The surface this nanobody covers is mostly helical, with a row of aspartates running beside exposed leucine, methionine and tyrosine side chains, and a phenylalanine on an adjoining loop. It belongs to a DUF732 domain-containing protein from Amycolatopsis, and the sequence used here may be just one domain of that protein.

Target sequence: MEEDPNDAWHAKPGPADPVLVRAVLTAARSKAPAEALEEVATDAYEAGVTPLGMMRACYAAQDTIVAGAPEGSDDPAYDAVLDLMDRLTGFCPPGAKLEPLPPK

Starting nanobody: EVQLVESGGGLVKPGGSLRLSCAASGRTIRLFVMAWFRQAPGKEREFVSAITQRGNAKYADSVKGRFTISRDNAKNSLYLQMNSLRAEDTAVYYCAAALGYPGTLTEEEFDYWGQGTLVTVSS

Here is the predicted structure of the unmutated complex.
């Protein structure tokens, strides 16, 4: 069964755009990661990236952060990406969900 | 992989409170979405609450405002504080864990399960 590109909830790791992965990593390591990650996600959505594509970039960024590390990485960037993923999937307060705008 | 053991169930009167615990071993729960499900006699297992790796929670409508899920990654444990208990809360309560995001929060989305702890709410 092919994955639904609009279904962040069921997104599994898979091929990710390396430019988007790099943007997620840079934002996660910045001085204000939550704000920077929100900007990465909203800019990506405006450019036509799907929720599946955004989640795949997050998974790939997390793999990069924990490369060679124990399962329980302490890097704050890992946690910042998790916070973004909660917002992409709707595990967050109402109004905090990040999702694509309707097509115009 | 990860083993989950629930505790804290028991007999309580309507309006009472219980706190359930789920102790995990084998792996840290840090990377898991954790959840509570329950199964009343003669019914399907149903979602109660879930909490993400970062502490964001969702609740079934039937328990909102009465139950509070929490996790303590340092103690490798999941909790469910149950207040204002009602007879319809009588069930076996299960701790569950999933890597990644479990989608619709149905039992098929969770990979690891405890054996359950019985909660009986009765006069």
């Amino acid at each position: 069964m092919e994955e639904d590109p609009n279904d962040a909830w069921h997104a599994k790791p898979g091929p990710a755009d390396p430019v988007l992965v790099r943007a997620v990593l840079t934002a996660a390591r910045s001085k204000a990661p939550a704000e920077a990650l929100e900007e990465v996600a909203t800019d990506a959505y405006e450019a036509g990236v799907t929720p599946l594509g955004m989640m795949r970039a997050c998974y790939a960024a997390q793999d990069t952060i924990v490369a060679g590390a124990p399962e329980g990485s302490d890097d704050p960037a890992y946690d910042a990406v998790l916070d973004l993923m909660d917002r992409l999937t709707g595990f967050c307060p109402p109004g905090a969900k990040l999702e694509p705008l309707p097509p115009k | 992989e990860v083993q989950l053991v629930e505790s804290g169930g028991g007999l309580v009167k309507p309006g009472g409170s219980l706190r359930l615990s789920c102790a995990a071993s084998g792996r840290t729960i840090r990377l898991f979405v954790m959840a509570w499900f329950r199964q009343a006699p003669g019914k399907e297992r149903e979602f109660v609450s879930a909490i993400t790796q970062r502490g964001n929670a969702k609740y079934a409508d039937s328990v909102k405002g009465r139950f509070t899920i929490s996790r303590d990654n340092a103690k490798n444990s999941l909790y469910l504080q149950m207040n204002s208990l009602r007879a319809e809360d009588t069930a076996v309560y299960y701790c569950a864990a999933a890597l990644g995001y479990p989608g619709t929060l149905t039992e098929e989305e969770f990979d690891y399960w405890g054996q359950g702890t019985l909660v009986t709410v009765s006069s």

Every structure and every verdict on binding below comes from calculation, not from experiment. Residues are numbered sequentially along each chain, without an antibody numbering scheme.

At the start, the binder's CDR1 loop lies near target residues E71 to D79, CDR2 covers the stretch from D79 to F91, and CDR3 reaches W9, H10, M55 and the area around D86. Each mutant is built on the best design so far, called the current lead, and compared with it.

The first substitution is R30E in CDR1. The binder's R30 rests against target G72, hydrogen bonds to the backbone of S73 and forms a salt bridge with D79. Reversing its charge is predicted to be neutral, so the starting design stays the current lead. The glutamate finds no lasting partner, while binder Y101 gains a backbone hydrogen bond to target Y59. The arginine's contacts appear to be dispensable, or else offset by that gain.

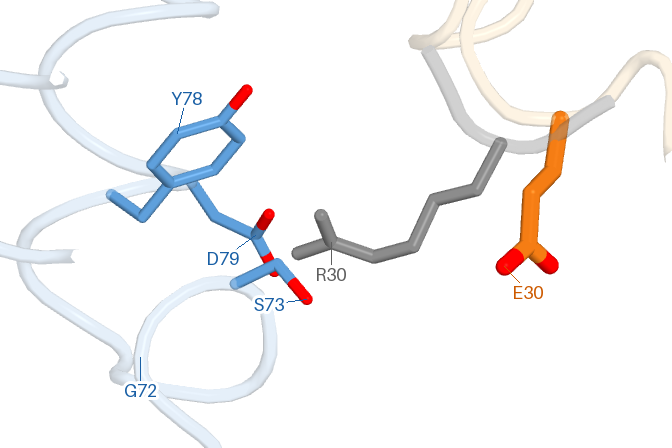
R30E is shown with the old side chain in gray, the new one in orange, and target residues G72, S73, Y78 and D79 in blue. Only one of the repeated predictions is pictured each time, with dashes for its possible hydrogen bonds; the description keeps to bonds found in a majority of the models.

Next door, L31I reshapes a binder leucine that lies against target E71 and Y78. Predicted affinity holds about level, and the substitution is not kept. Isoleucine retains Y78 but loses E71, and the backbone bond from binder Y101 to target Y59 appears again. The exact branching of this side chain seems to matter little.

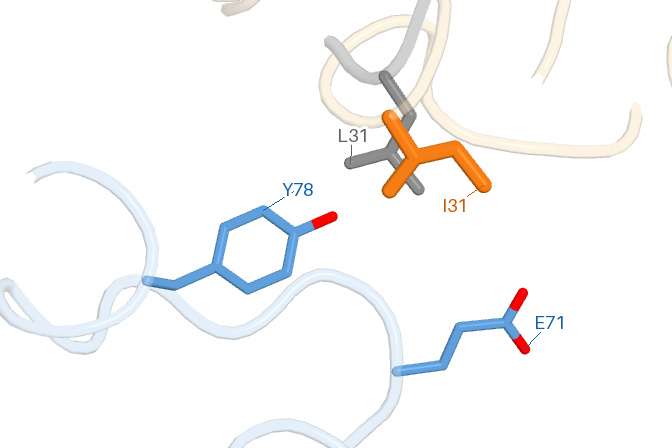
L31I is shown beside target E71 and Y78.

The next mutant combines R27P in CDR1 with R54K in CDR2. Binder R27 forms a salt bridge with target E71, while R54 lies along D79, L82 and D83 and pairs its charge with both aspartates. The combination is predicted to be severely damaging and is dropped. No reliable pose emerges, so new contacts cannot be read. Proline may distort CDR1, or lysine may fail to span the aspartates as arginine's broad guanidinium group does.

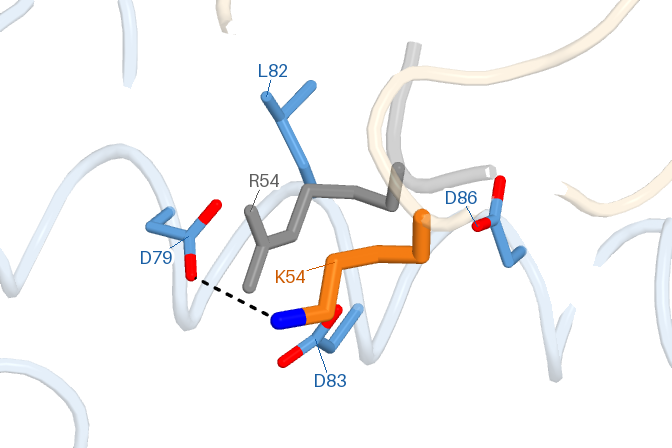
R54K is shown with target D79, L82, D83 and D86.

R54W changes only the binder arginine that bridges target D79 and D83. Predicted affinity falls sharply, and the nanobody can no longer be placed with confidence. A bulky, uncharged indole is probably a poor replacement for a flexible cation on this acidic helix.

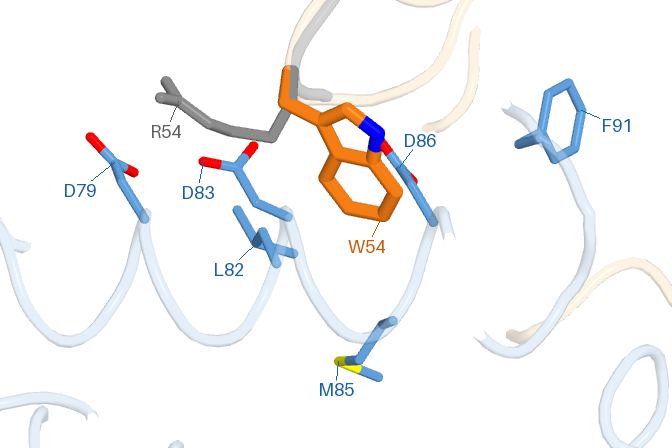
R54W is laid onto the earlier design's pose, near target D79, L82, D83 and D86.

R27K swaps one positive side chain for another at the binder position that pairs with target E71. It is predicted to be tolerated, with no gain to carry forward. Lysine makes no persistent contact, which suggests that this salt bridge contributes little.

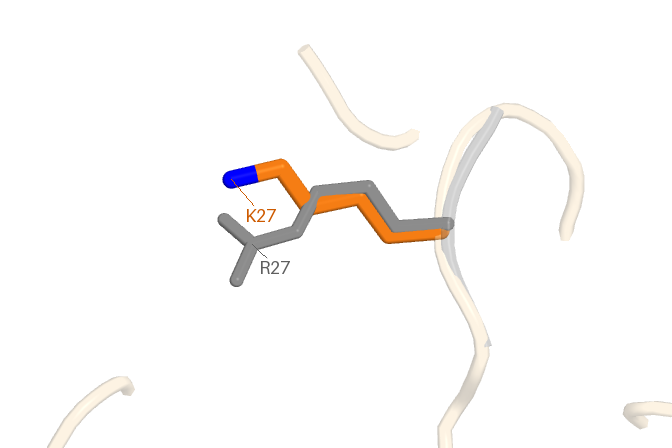
R27K is shown with the old binder laid onto the new pose and no target residue near enough to draw.

In CDR2, Q53A trims a glutamine that leans on target L82. The calculation is indifferent, and glutamine stays. Alanine only grazes L82, so that packing seems much less important than the contacts of the binder's neighboring R54.

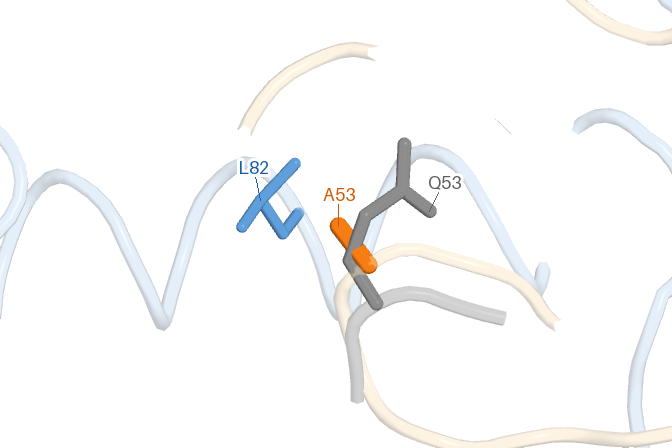
Q53A is shown next to target L82.

N56F replaces a CDR2 asparagine that hydrogen bonds to target D86 and to the backbone of F91, while also resting against F91. This mutant is expected to be a far weaker binder, and it has no dependable pose. An aromatic ring might look like a good partner for F91, but it cannot supply the amide's hydrogen bonds and may not fit.

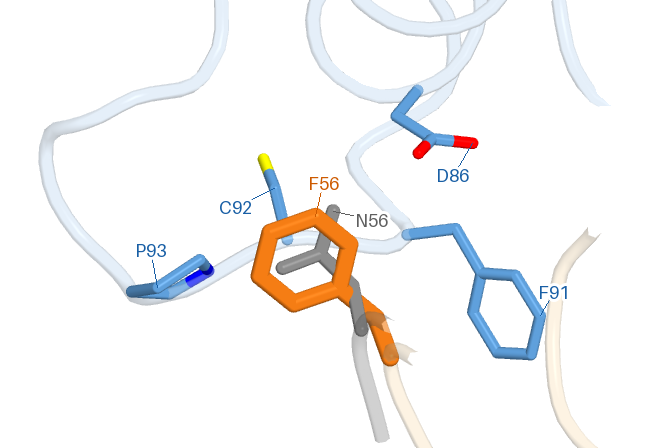
N56F is shown with target D86, F91, C92 and P93.

N56L removes the same links to target D86 and F91, and comes with E109S, which shortens a CDR3 glutamate hydrogen bonded to target H10. The pair is strongly disfavored by the calculation, leaving the binding geometry uncertain. Leucine is close to asparagine in size, which hints that polarity matters at binder position 56, although E109S may share the blame.

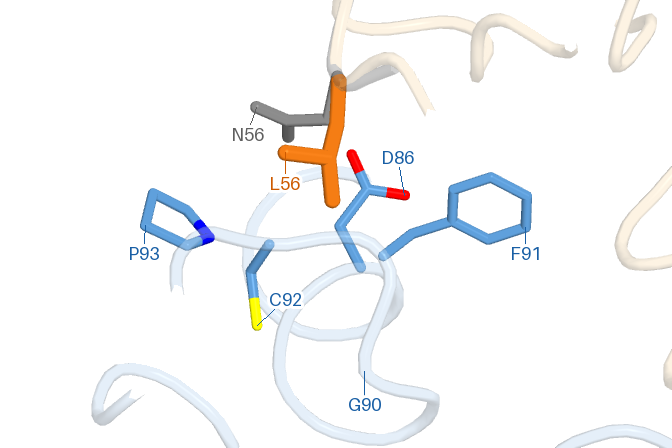
N56L is laid onto the earlier design's pose, near target D86, G90, F91, C92 and P93.

A50L enlarges a CDR2 alanine that sits against target F91. The change is predicted to be highly deleterious. There is no trustworthy pose to inspect, but crowding is a reasonable guess: where a methyl group already reaches the ring, leucine may push the two proteins apart.

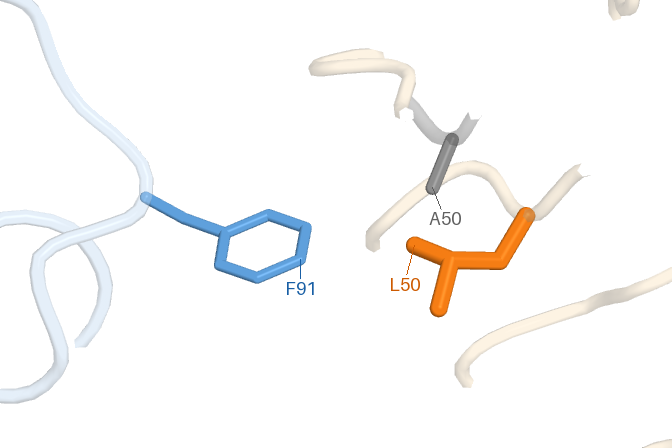
A50L is shown beside target F91.

R30T and N56W arrive together, altering the binder's contacts with target G72, S73 and D79 at one site and with D86 and F91 at the other. Predicted affinity falls a long way, and the starting design remains the current lead. The complex has no well-defined arrangement. Tryptophan is the likelier cause, since position 30 tolerates glutamate and the other N56 mutants also fare badly, but it is not tested alone.

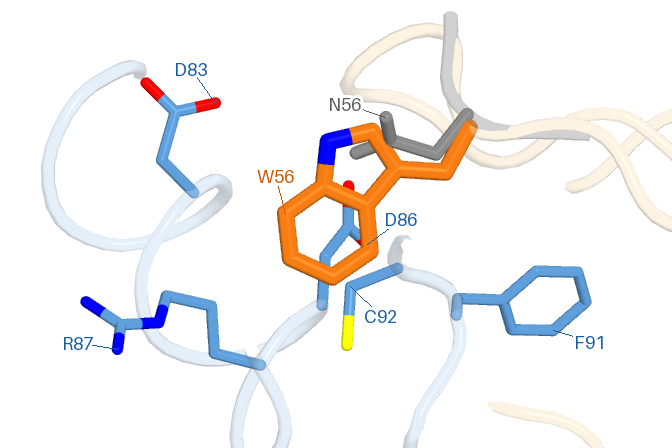
N56W is laid onto the earlier design's pose, near target D83, D86, R87, F91 and C92.

R54N puts a short polar residue in place of the binder arginine lying across target D79, L82 and D83. It is predicted to be damaging, though less so than R54W, and is discarded. The pose is again uncertain. Asparagine can donate hydrogen bonds, but it lacks the reach and charge that these aspartates appear to need.

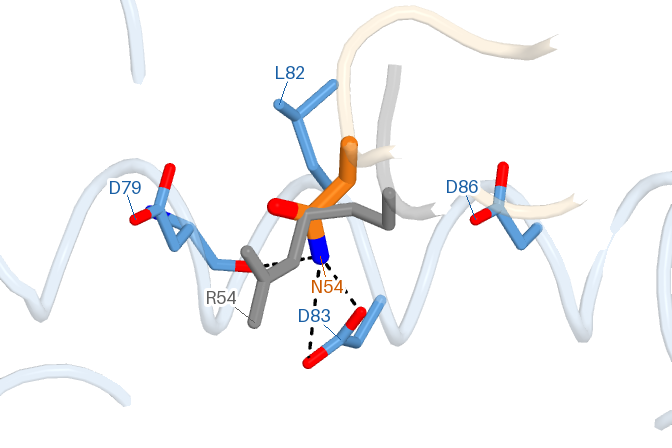
R54N is shown with target D79, L82, D83 and D86.

In CDR3, G103Y adds a side chain where glycine only brushes target W9 and H10. Predicted affinity rises substantially, and this mutant becomes the current lead. The tyrosine settles against target W9 and T89 and hydrogen bonds to K97. The pose also shifts, bringing binder K58 against target G90 and giving binder Y101 a backbone hydrogen bond to target Y59. Both the newly covered surface and the repositioning may contribute.

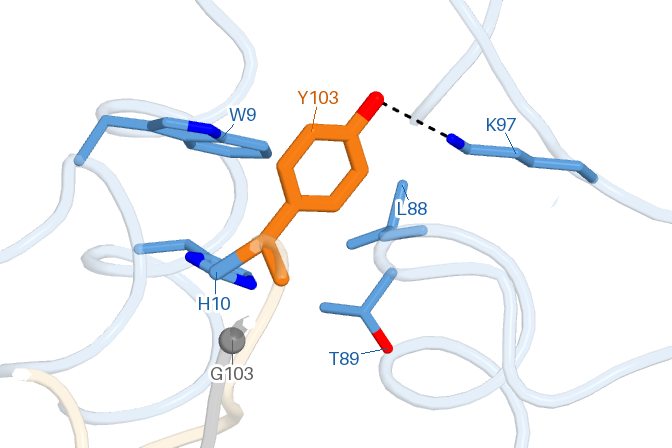
G103Y is shown with target W9, H10, L88, T89 and K97.

On that background, R54I is paired with Y101K. Binder R54 still bridges target D79 and D83. Y101, in CDR3, nestles among target M55, L82, M85, D86 and T89, hydrogen bonding to D86 and, through the backbone, to Y59. The double mutant is expected to be a much weaker binder and is set aside. It yields no credible pose, plausibly because it removes the salt bridges while putting a charge into a largely nonpolar site. The two effects cannot be separated.

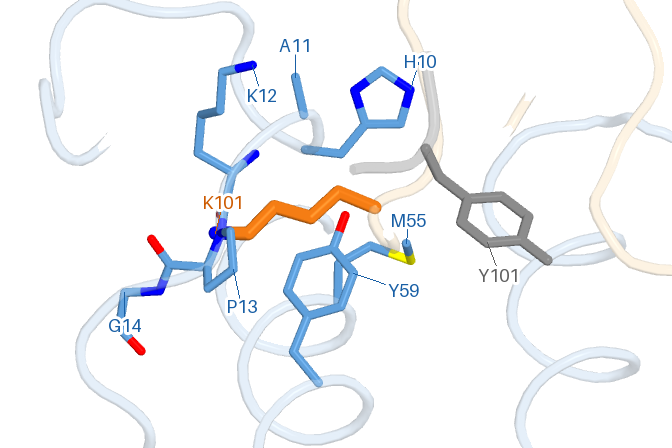
Y101K is laid onto the earlier design's pose, near target H10 through G14, M55 and Y59.

G100Y changes a CDR3 glycine that has only glancing contact with target A11, K12 and Y59. It is predicted to be beneficial and joins G103Y in the current lead. The new ring lies against target K12, P13 and Y59, and binder Y101 gains a hydrogen bond to the backbone of target L82. Proline, tyrosine and the hydrocarbon stem of lysine all offer good surfaces for an aromatic ring, which probably explains the gain.

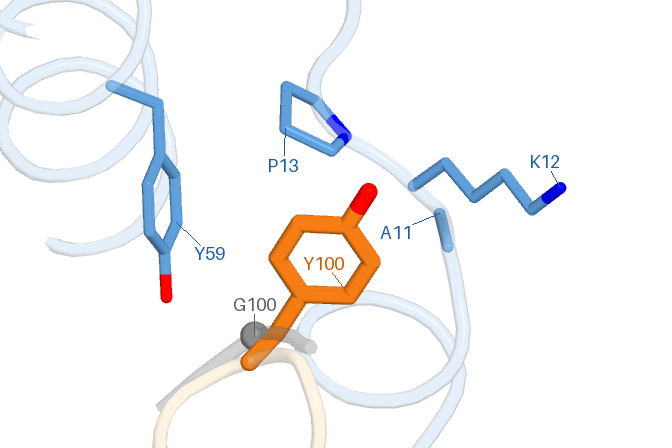
G100Y is shown with target A11, K12, P13 and Y59.

The next mutant carries F32K in CDR1 and Y103D in CDR3. In the current lead, binder F32 has no stable target contact, and Y103 rests on target W9. The pair is favored by the calculation, so both substitutions are carried forward. In a shifted pose, K32 runs along target Y59 and L82 and hydrogen bonds to Q62 and Y78, while D103 touches target A8.

Other binder residues change partners too. I29 meets target G72 and makes a backbone hydrogen bond to Y78, and R30 forms a salt bridge with target D63. K58 lets go of target T89 and G90, and Y101 loses its bond to the target's L82 backbone. The benefit may come from this overall reseating, and neither substitution can be credited alone.

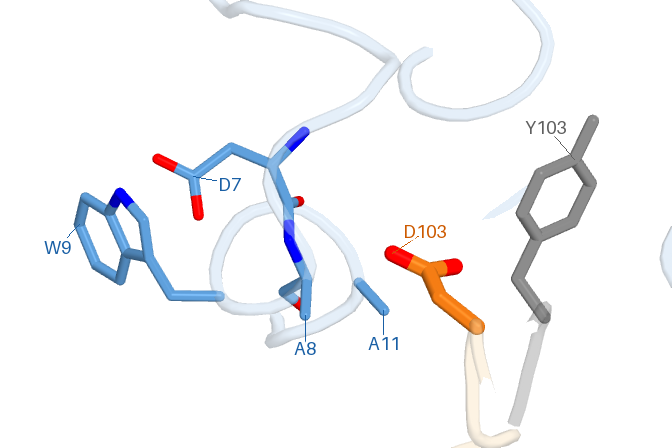
Y103D is shown with target D7, A8, W9 and A11.

D111N removes the charge from a CDR3 aspartate that scarcely reaches target K12. Predicted affinity is essentially unchanged, and the current lead stands. Asparagine has no consistent partner, and binder I29 slips away from target G72. Position 111 is probably too peripheral for its charge to count for much.

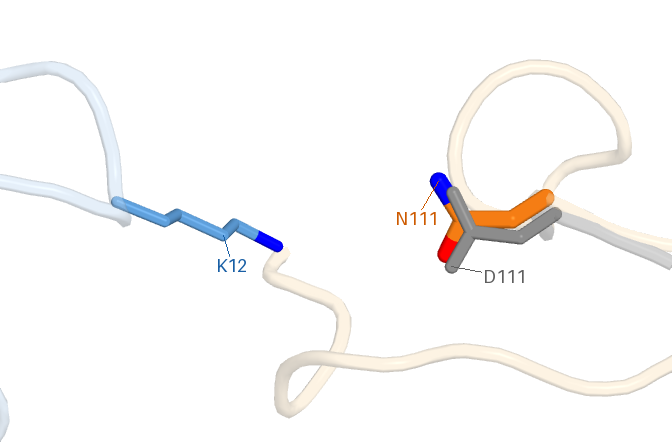
D111N is shown near target K12.

I29S and K32F together alter CDR1, the latter restoring the original phenylalanine. Binder I29 touches target G72 and S73 and has its backbone bond to Y78, while K32 contacts Y59, Q62, Y78 and L82. The combination is predicted to be neutral and is not adopted. Serine only skims Y78, phenylalanine fits against target Y59, L82 and M85, and binder D103 gains a salt bridge with target K12. These contacts may offset the lost ones, so lysine does not appear essential at position 32.

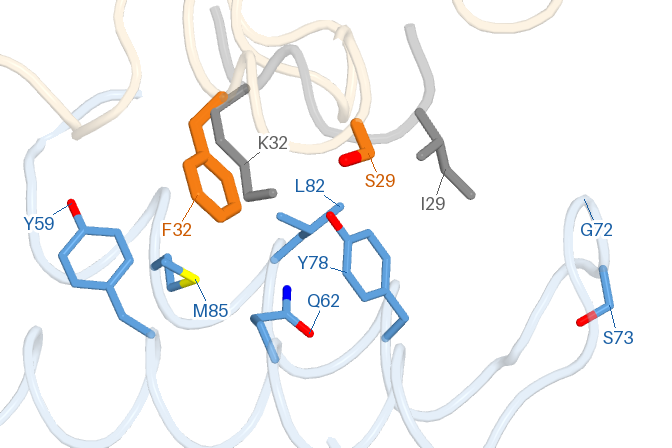
K32F and I29S are shown with target Y59, Q62, G72, S73, Y78, L82 and M85.

The best design overall carries F32K, G100Y and G103D, the last reached by way of tyrosine. It is expected to be a much stronger binder than the starting nanobody, and its interface is modelled with confidence.

Final nanobody: EVQLVESGGGLVKPGGSLRLSCAASGRTIRLKVMAWFRQAPGKEREFVSAITQRGNAKYADSVKGRFTISRDNAKNSLYLQMNSLRAEDTAVYYCAAALYYPDTLTEEEFDYWGQGTLVTVSS

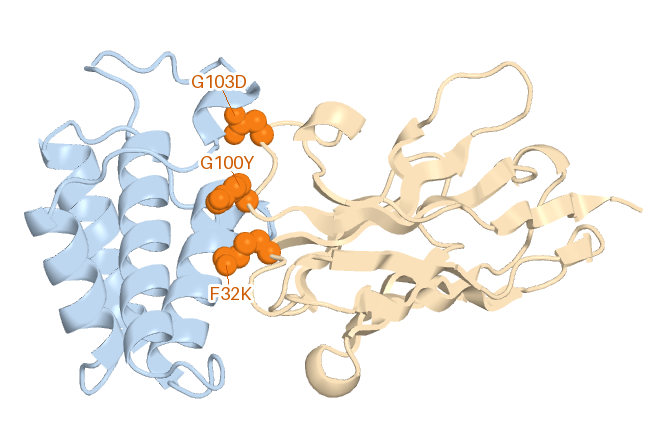
The whole final complex is shown with the target in pale blue, the binder in pale orange, and side chains that differ from the start as orange spheres.

Against this target, the predictions favor a CDR2 that matches the acidic helix and the phenylalanine beyond it. That means arginine at binder position 54 to bridge target D79 and D83, asparagine at 56 to hydrogen bond with D86 and the F91 backbone, and a small residue at 50 against F91. Binder T52 and Y101 also hydrogen bond to target D86, and the Y101 ring covers the patch around M55 and M85. Both look worth keeping, although T52 is never varied and Y101 changes only alongside R54.

The room for predicted gains lies in CDR3 and possibly CDR1. Tyrosine is favored at binder position 100, against target K12, P13 and Y59. At 103, tyrosine is much preferred to glycine, and aspartate is favored when it arrives with K32. Position 32 can reach target Y59 and L82 with either lysine or phenylalanine, while the single substitutions at 27, 30, 31, 53 and 111 make little difference. The calculations argue against adding bulk at 50, putting a hydrophobic residue at 56, or giving up the arginine at 54.